# Reading the interface of a toxin-directed minibinder

A tryptophan on one strand of the target, a toxin from Actinomycetota, is the landmark of this site: three side chains of a 76-residue minibinder rest against it. All structures and binding effects described here are inferred by computation, not observed in experiments.

Target sequence: MEIHSSAGRQGVSTAEMLHAFDHSVLGDDLGEVPDRWLVIGPDWAANLLEIIVLITSTGEQMIIHAMRLRATHRILLDS

Starting binder: MSVSLEEAKRYIREYMVGKESPEAKFYLSMDTLEEHKNVARMILKALKEMGESGEVSKRMAKYQILMKQLRRALAQ

Backbone model:
Amino acid sequence: MEIHSSAGRQGVSTAEMLHAFDHSVLGDDLGEVPDRWLVIGPDWAANLLEIIVLITSTGEQMIIHAMRLRATHRILLDS
Amino acid sequence: MSVSLEEAKRYIREYMVGKESPEAKFYLSMDTLEEHKNVARMILKALKEMGESGEVSKRMAKYQILMKQLRRALAQ
């Protein structure tokens, strides 16, 4: 897993990003090229994070964005 | 090259928790899955069984990502 240098701009640490990815409660395929996934998972304090993961055609994974879960995306957890 | 159902499930468990052994990294790589369809089919069978039994949640990002990669590898 690679982490883009800009992913931490909202103050989420790389350790929190990796924890949320490894313990995700939801993935949402955004249907882009390259593959782009919205991933929702907890940090160790159980605060929900949203992260964006890119996956290349060779399967390489990169987190490009991370922030606290926004209210507009919380509804994804209900489906 | 081949992988047993039980080995496939072990690799998937390691992947789900982000603690892949060198073997899991090798067998779950896109290069392996695309080159060796029999391995891809066994990993797919294992992942489906684990999702159906509830050992892995089908809503988890890692489940859906791996499922898409397996289907892509087998669509060739």

That tryptophan is target Trp37, and the binder meets it with helix 5. Each variant mutates the working design, meaning the best binder so far.

## The periphery

What does glutamate in place of Phe26 do? Predicted binding is unchanged. Neither side chain at this helix 2 position keeps up a contact with the target, and Phe26 stays.

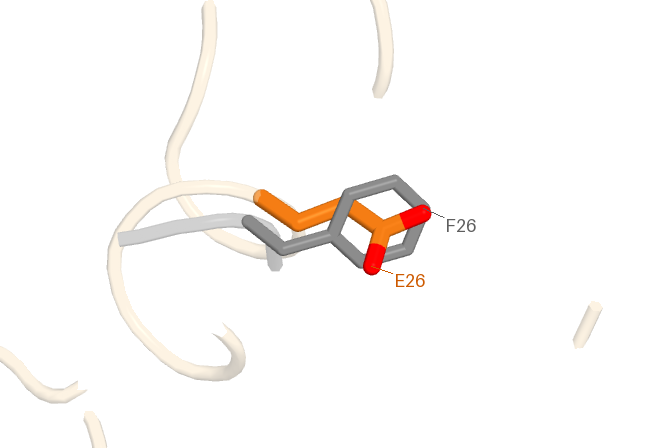
Glutamate in place of Phe26, with the old side chain gray and the new one orange; target residues, blue in close-ups, are too distant to appear. These views use one predicted model apiece and draw its polar contacts as dashes; only those that persist from model to model count as bonds in the text.

How about asparagine in place of Val17? The calculation has no real preference. The loop valine only grazes target Asp22, so little seems to be lost when asparagine makes no lasting contact. The mutation is not kept.

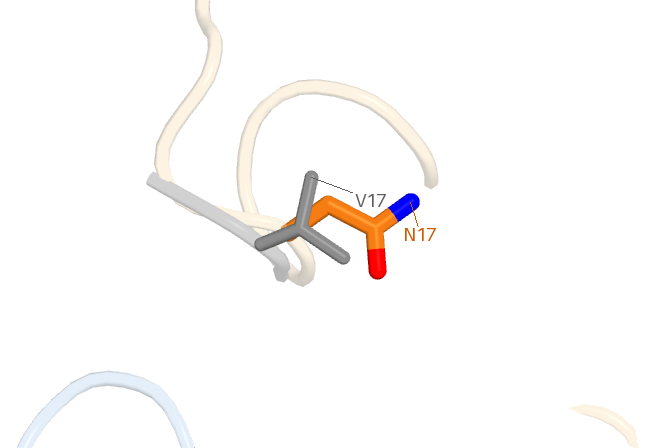
Asparagine in place of Val17, with no target residue near enough to draw.

## Along helix 5

Does glutamate in place of Gln69 matter? Predicted affinity holds about level. Both residues skim target Ile55 and Gly59. Binder Arg59 loses a hydrogen bond to the backbone of target Leu77, at no evident cost, and the starting design stands.

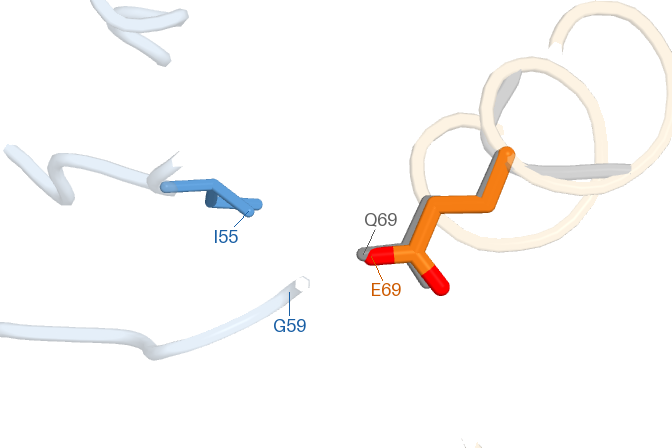
Glutamate in place of Gln69, beside target Ile55 and Gly59.

What follows from alanine in place of Lys68? The modelled interaction gets much weaker. Alanine still lies against target Trp37 but cannot form lysine's salt bridges to target Asp29 and Asp35, suggesting that this acidic patch needs a positive partner.

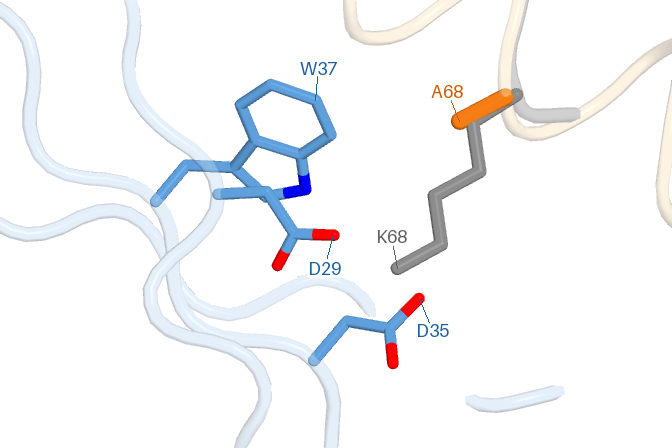
Alanine in place of Lys68, with target Asp29, Asp35 and Trp37.

How does arginine in place of Gln64 fare? Predicted binding is improved, and Arg64 joins the working design. Both residues hydrogen-bond to the backbone of target Gly27 and rest on target Trp37, so the contacts do not explain the gain. Extra positive charge may suit the acidic surface.

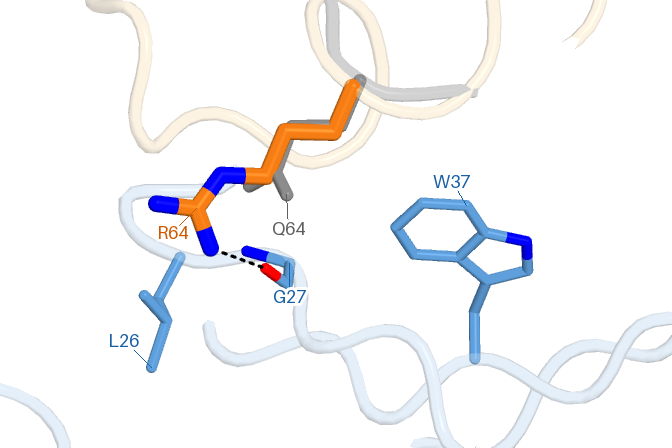
Arginine in place of Gln64, with target Leu26, Gly27 and Trp37.

## The loops and the start of helix 5

What happens with tyrosine in place of Arg59? It is strongly disfavored by the calculation, which cannot place the binder reliably. The loop arginine pairs its backbone with target Gly27, touches target Leu26 and Leu77, and hydrogen-bonds to the backbone of target Leu76 and Leu77. A rigid aromatic ring probably cannot reproduce that arrangement.

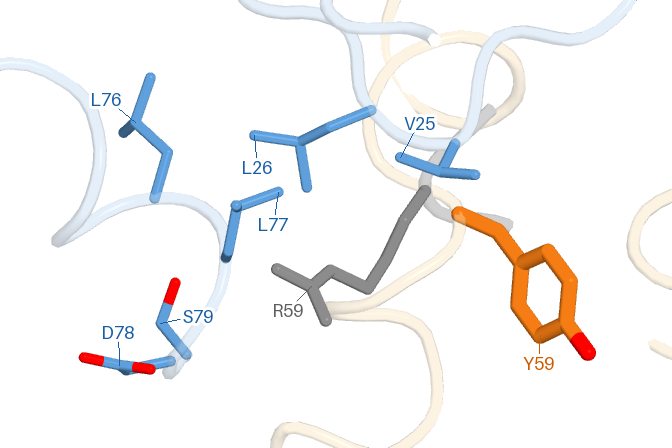
Tyrosine in place of Arg59, near target Leu26, Leu76 and Leu77.

And proline in place of Val17? Predicted affinity rises, so Pro17 is carried forward. The faint contact with target Asp22 is the same and offers no explanation, though proline may stiffen the binder's loop in a useful shape.

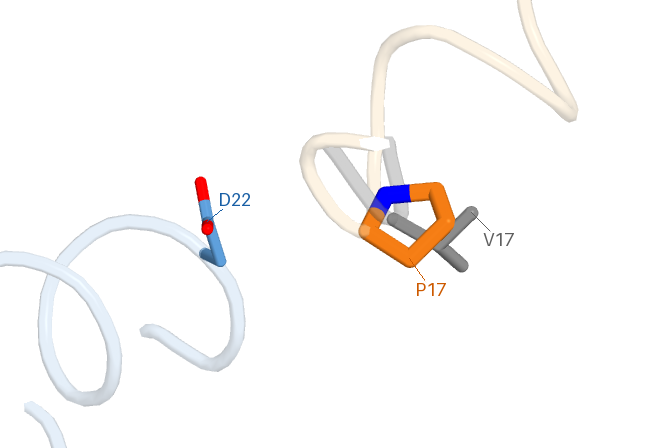
Proline in place of Val17, near target Asp22.

What is the effect of serine in place of Met60? It is predicted to diminish binding. Both loop residues only brush the target around Ser24 to Gly27. Elsewhere, binder Tyr15 and Met16 gain contacts, while binder Lys62 no longer nestles against target Phe21 and Asp22, a loss that may outweigh those gains.

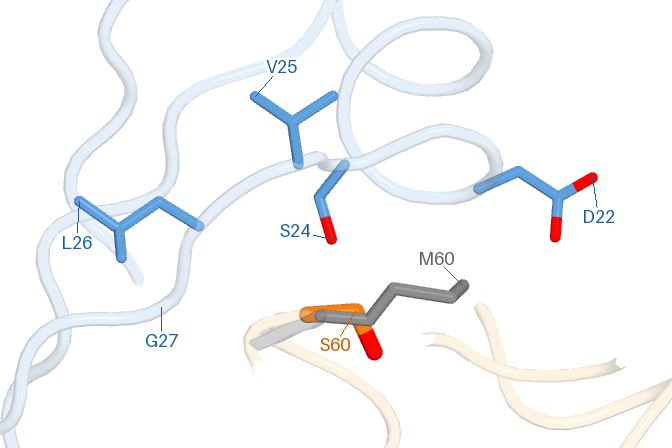
Serine in place of Met60, with target Ser24, Val25, Leu26 and Gly27.

Where does leucine in place of Lys62 lead? Predicted affinity falls sharply, and no dependable bound structure emerges. This helix 5 lysine lies along target Phe21 and forms a salt bridge with target Asp22. Leucine offers hydrocarbon without the charge, which may be the problem.

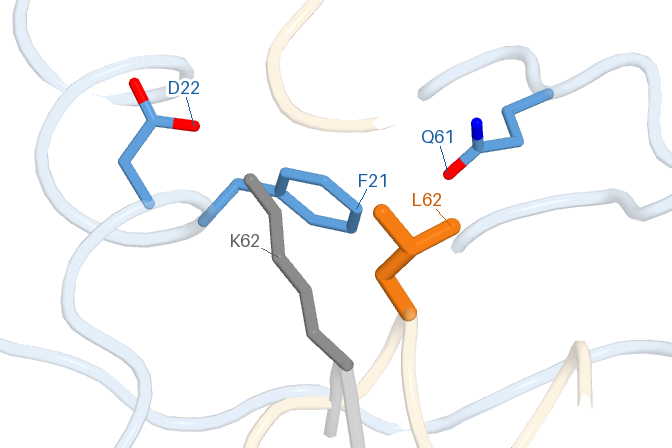
Leucine in place of Lys62, with target Phe21, Asp22 and Gln61.

## Across the binding face

What comes of combining asparagine in place of His36, asparagine in place of Met60 and lysine in place of Arg71? The modelled interaction gets stronger, and all three enter the working design. Loop position 36 and helix 5 position 71 have no lasting target contact before or after. Asn60 hydrogen-bonds to both the backbone and side chain of target Ser24, which methionine merely grazed. That is a plausible source of the gain, but no variant isolates it.

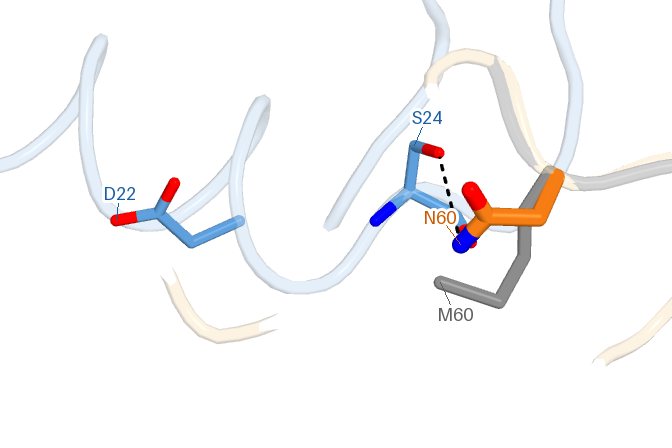
Asparagine in place of Met60, with target Asp22 and Ser24.

How do alanine in place of Pro17, arginine in place of Glu34 and glutamine in place of Arg64 fare together? Predicted binding is greatly reduced. Ala17 and Gln64 keep their predecessors' contacts, and Arg34 on helix 3 gains a hydrogen bond to the backbone of target Ser57, but binder Asn60 loses its bond to the side chain of target Ser24. Removing two previously favored residues may account for the drop, although their share cannot be separated from that of Arg34.

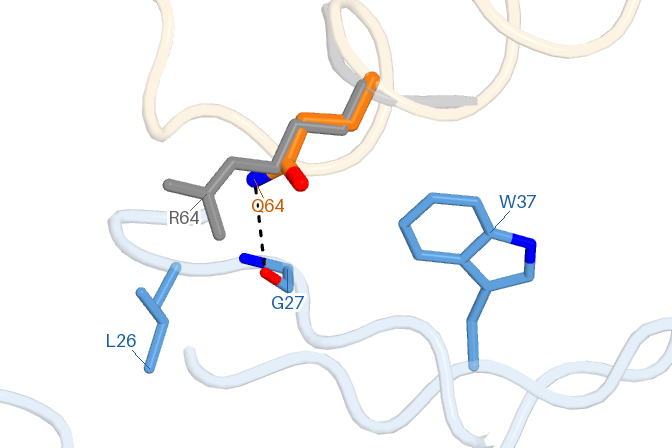
Glutamine in place of Arg64, with target Leu26, Gly27 and Trp37.

What about glutamine in place of Met16, serine in place of Ala61 and leucine in place of Ile65? The set is heavily disfavored by the calculation, and the binder's placement becomes uncertain. Beforehand, Met16 on helix 1 scarcely reaches target Asp22, whereas Ala61 sits on target Val39 and Ile65 fits against target Phe21, Trp37 and Ile55. New polarity or different branching could upset this hydrophobic fit, but no single mutation can be blamed.

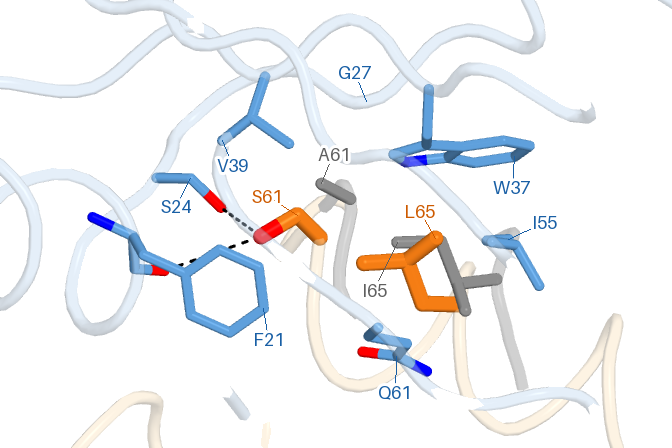
Serine in place of Ala61 and leucine in place of Ile65, with target Phe21, Trp37, Val39 and Ile55.

## The charged side chains

How does the model respond to asparagine in place of Lys68? Predicted affinity falls. Contact with target Trp37 survives, but the salt bridges to target Asp29, Glu32 and Asp35 disappear. As with alanine, the missing charge is the likely cause, and a short polar side chain does not make up for it.

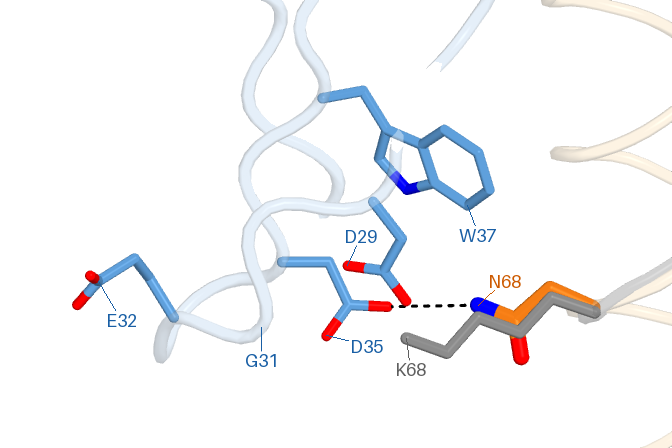
Asparagine in place of Lys68, with target Asp29, Glu32, Asp35 and Trp37.

What does isoleucine in place of Arg59 bring? The modelled interaction gets far weaker. Isoleucine preserves the backbone pairing with target Gly27 and the contact with target Leu26, but loses the hydrogen bond to the backbone of target Leu77. Together with the tyrosine result, this suggests a need for arginine's long reach and hydrogen-bonding tip.

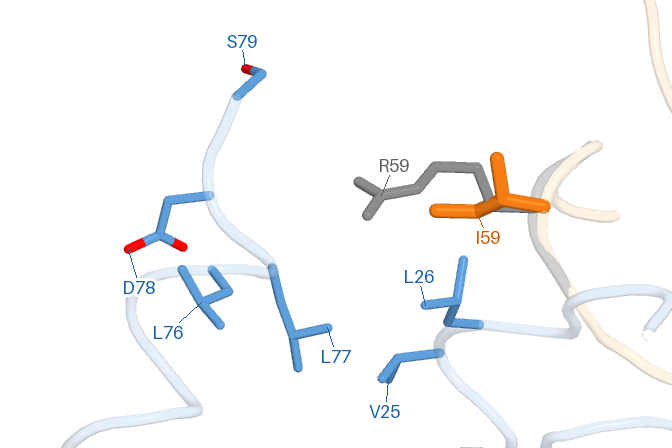
Isoleucine in place of Arg59, near target Leu26, Leu76 and Leu77.

And alanine in place of Lys62? It is predicted to diminish binding severely. Alanine still touches target Phe21 but gives up both the packing and the salt bridge with target Asp22. Leucine also lacks the charge, so both variants point toward that salt bridge.

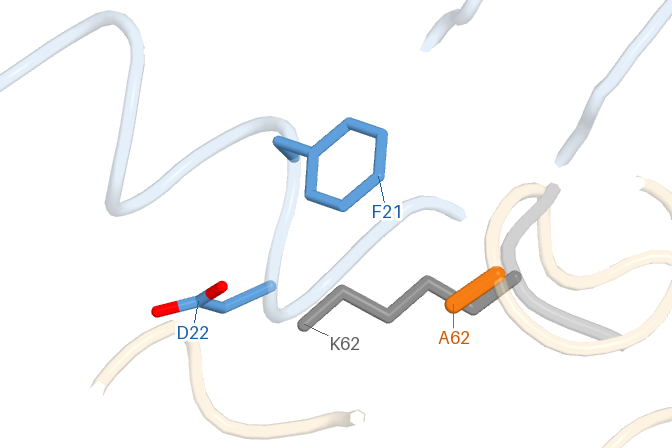
Alanine in place of Lys62, with target Phe21 and Asp22.

## The nonpolar contacts

Does leucine in place of Met30 make a difference? Predicted binding is essentially unchanged, and Met30 stays. On helix 3, leucine keeps the contact with target Thr58 and adds target Gly59, so either nonpolar residue seems to serve.

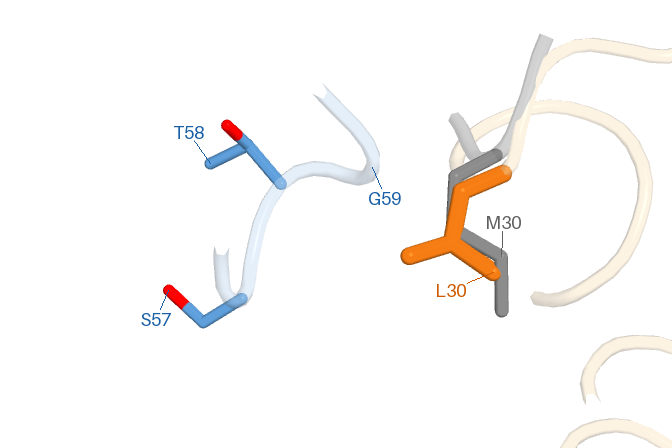
Leucine in place of Met30, with target Ser57, Thr58 and Gly59.

What results from glutamine in place of Ala61? Predicted affinity falls steeply, with no trustworthy model of the complex. Alanine sits against target Val39 while its backbone hydrogen-bonds to target Ser24. So close an approach probably leaves no room for glutamine.

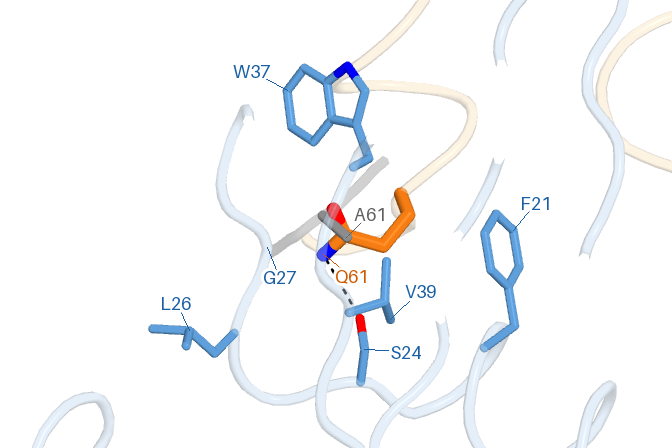
Glutamine in place of Ala61, with target Phe21, Ser24, Trp37 and Val39.

## The whole interface

The best design overall carries Pro17, Asn36, Asn60, Arg64 and Lys71, and its predicted binding is greatly improved over the start, with a confidently modelled interface.

Final binder: MSVSLEEAKRYIREYMPGKESPEAKFYLSMDTLEENKNVARMILKALKEMGESGEVSKRNAKYRILMKQLKRALAQ

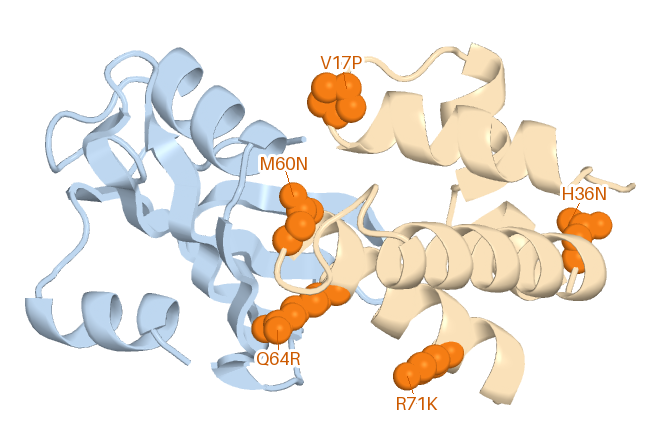
The final complex, with the target pale blue, the binder pale orange and side chains that differ from the start as orange spheres.

The predictions favor a close hydrophobic fit flanked by positive charge. At the center, small Ala61 meets target Val39, and Ile65 meets target Phe21, Trp37 and Ile55, although Ile65 is never varied alone. Binder Lys62 pairs with target Asp22, and binder Lys68 with target Asp29, Glu32 and Asp35, a patch that the untested binder Arg72 also reaches.

Arginine is preferred at binder positions 59 and 64, where it hydrogen-bonds to the target backbone. Proline is favored at loop position 17, and asparagine at 60 belongs to a favored combination, while the mutations tried at 26, 30 and 69 make little difference. The calculations argue against removing the positive charge at 59, 62 or 68, putting serine at 60, or crowding position 61 with a large side chain.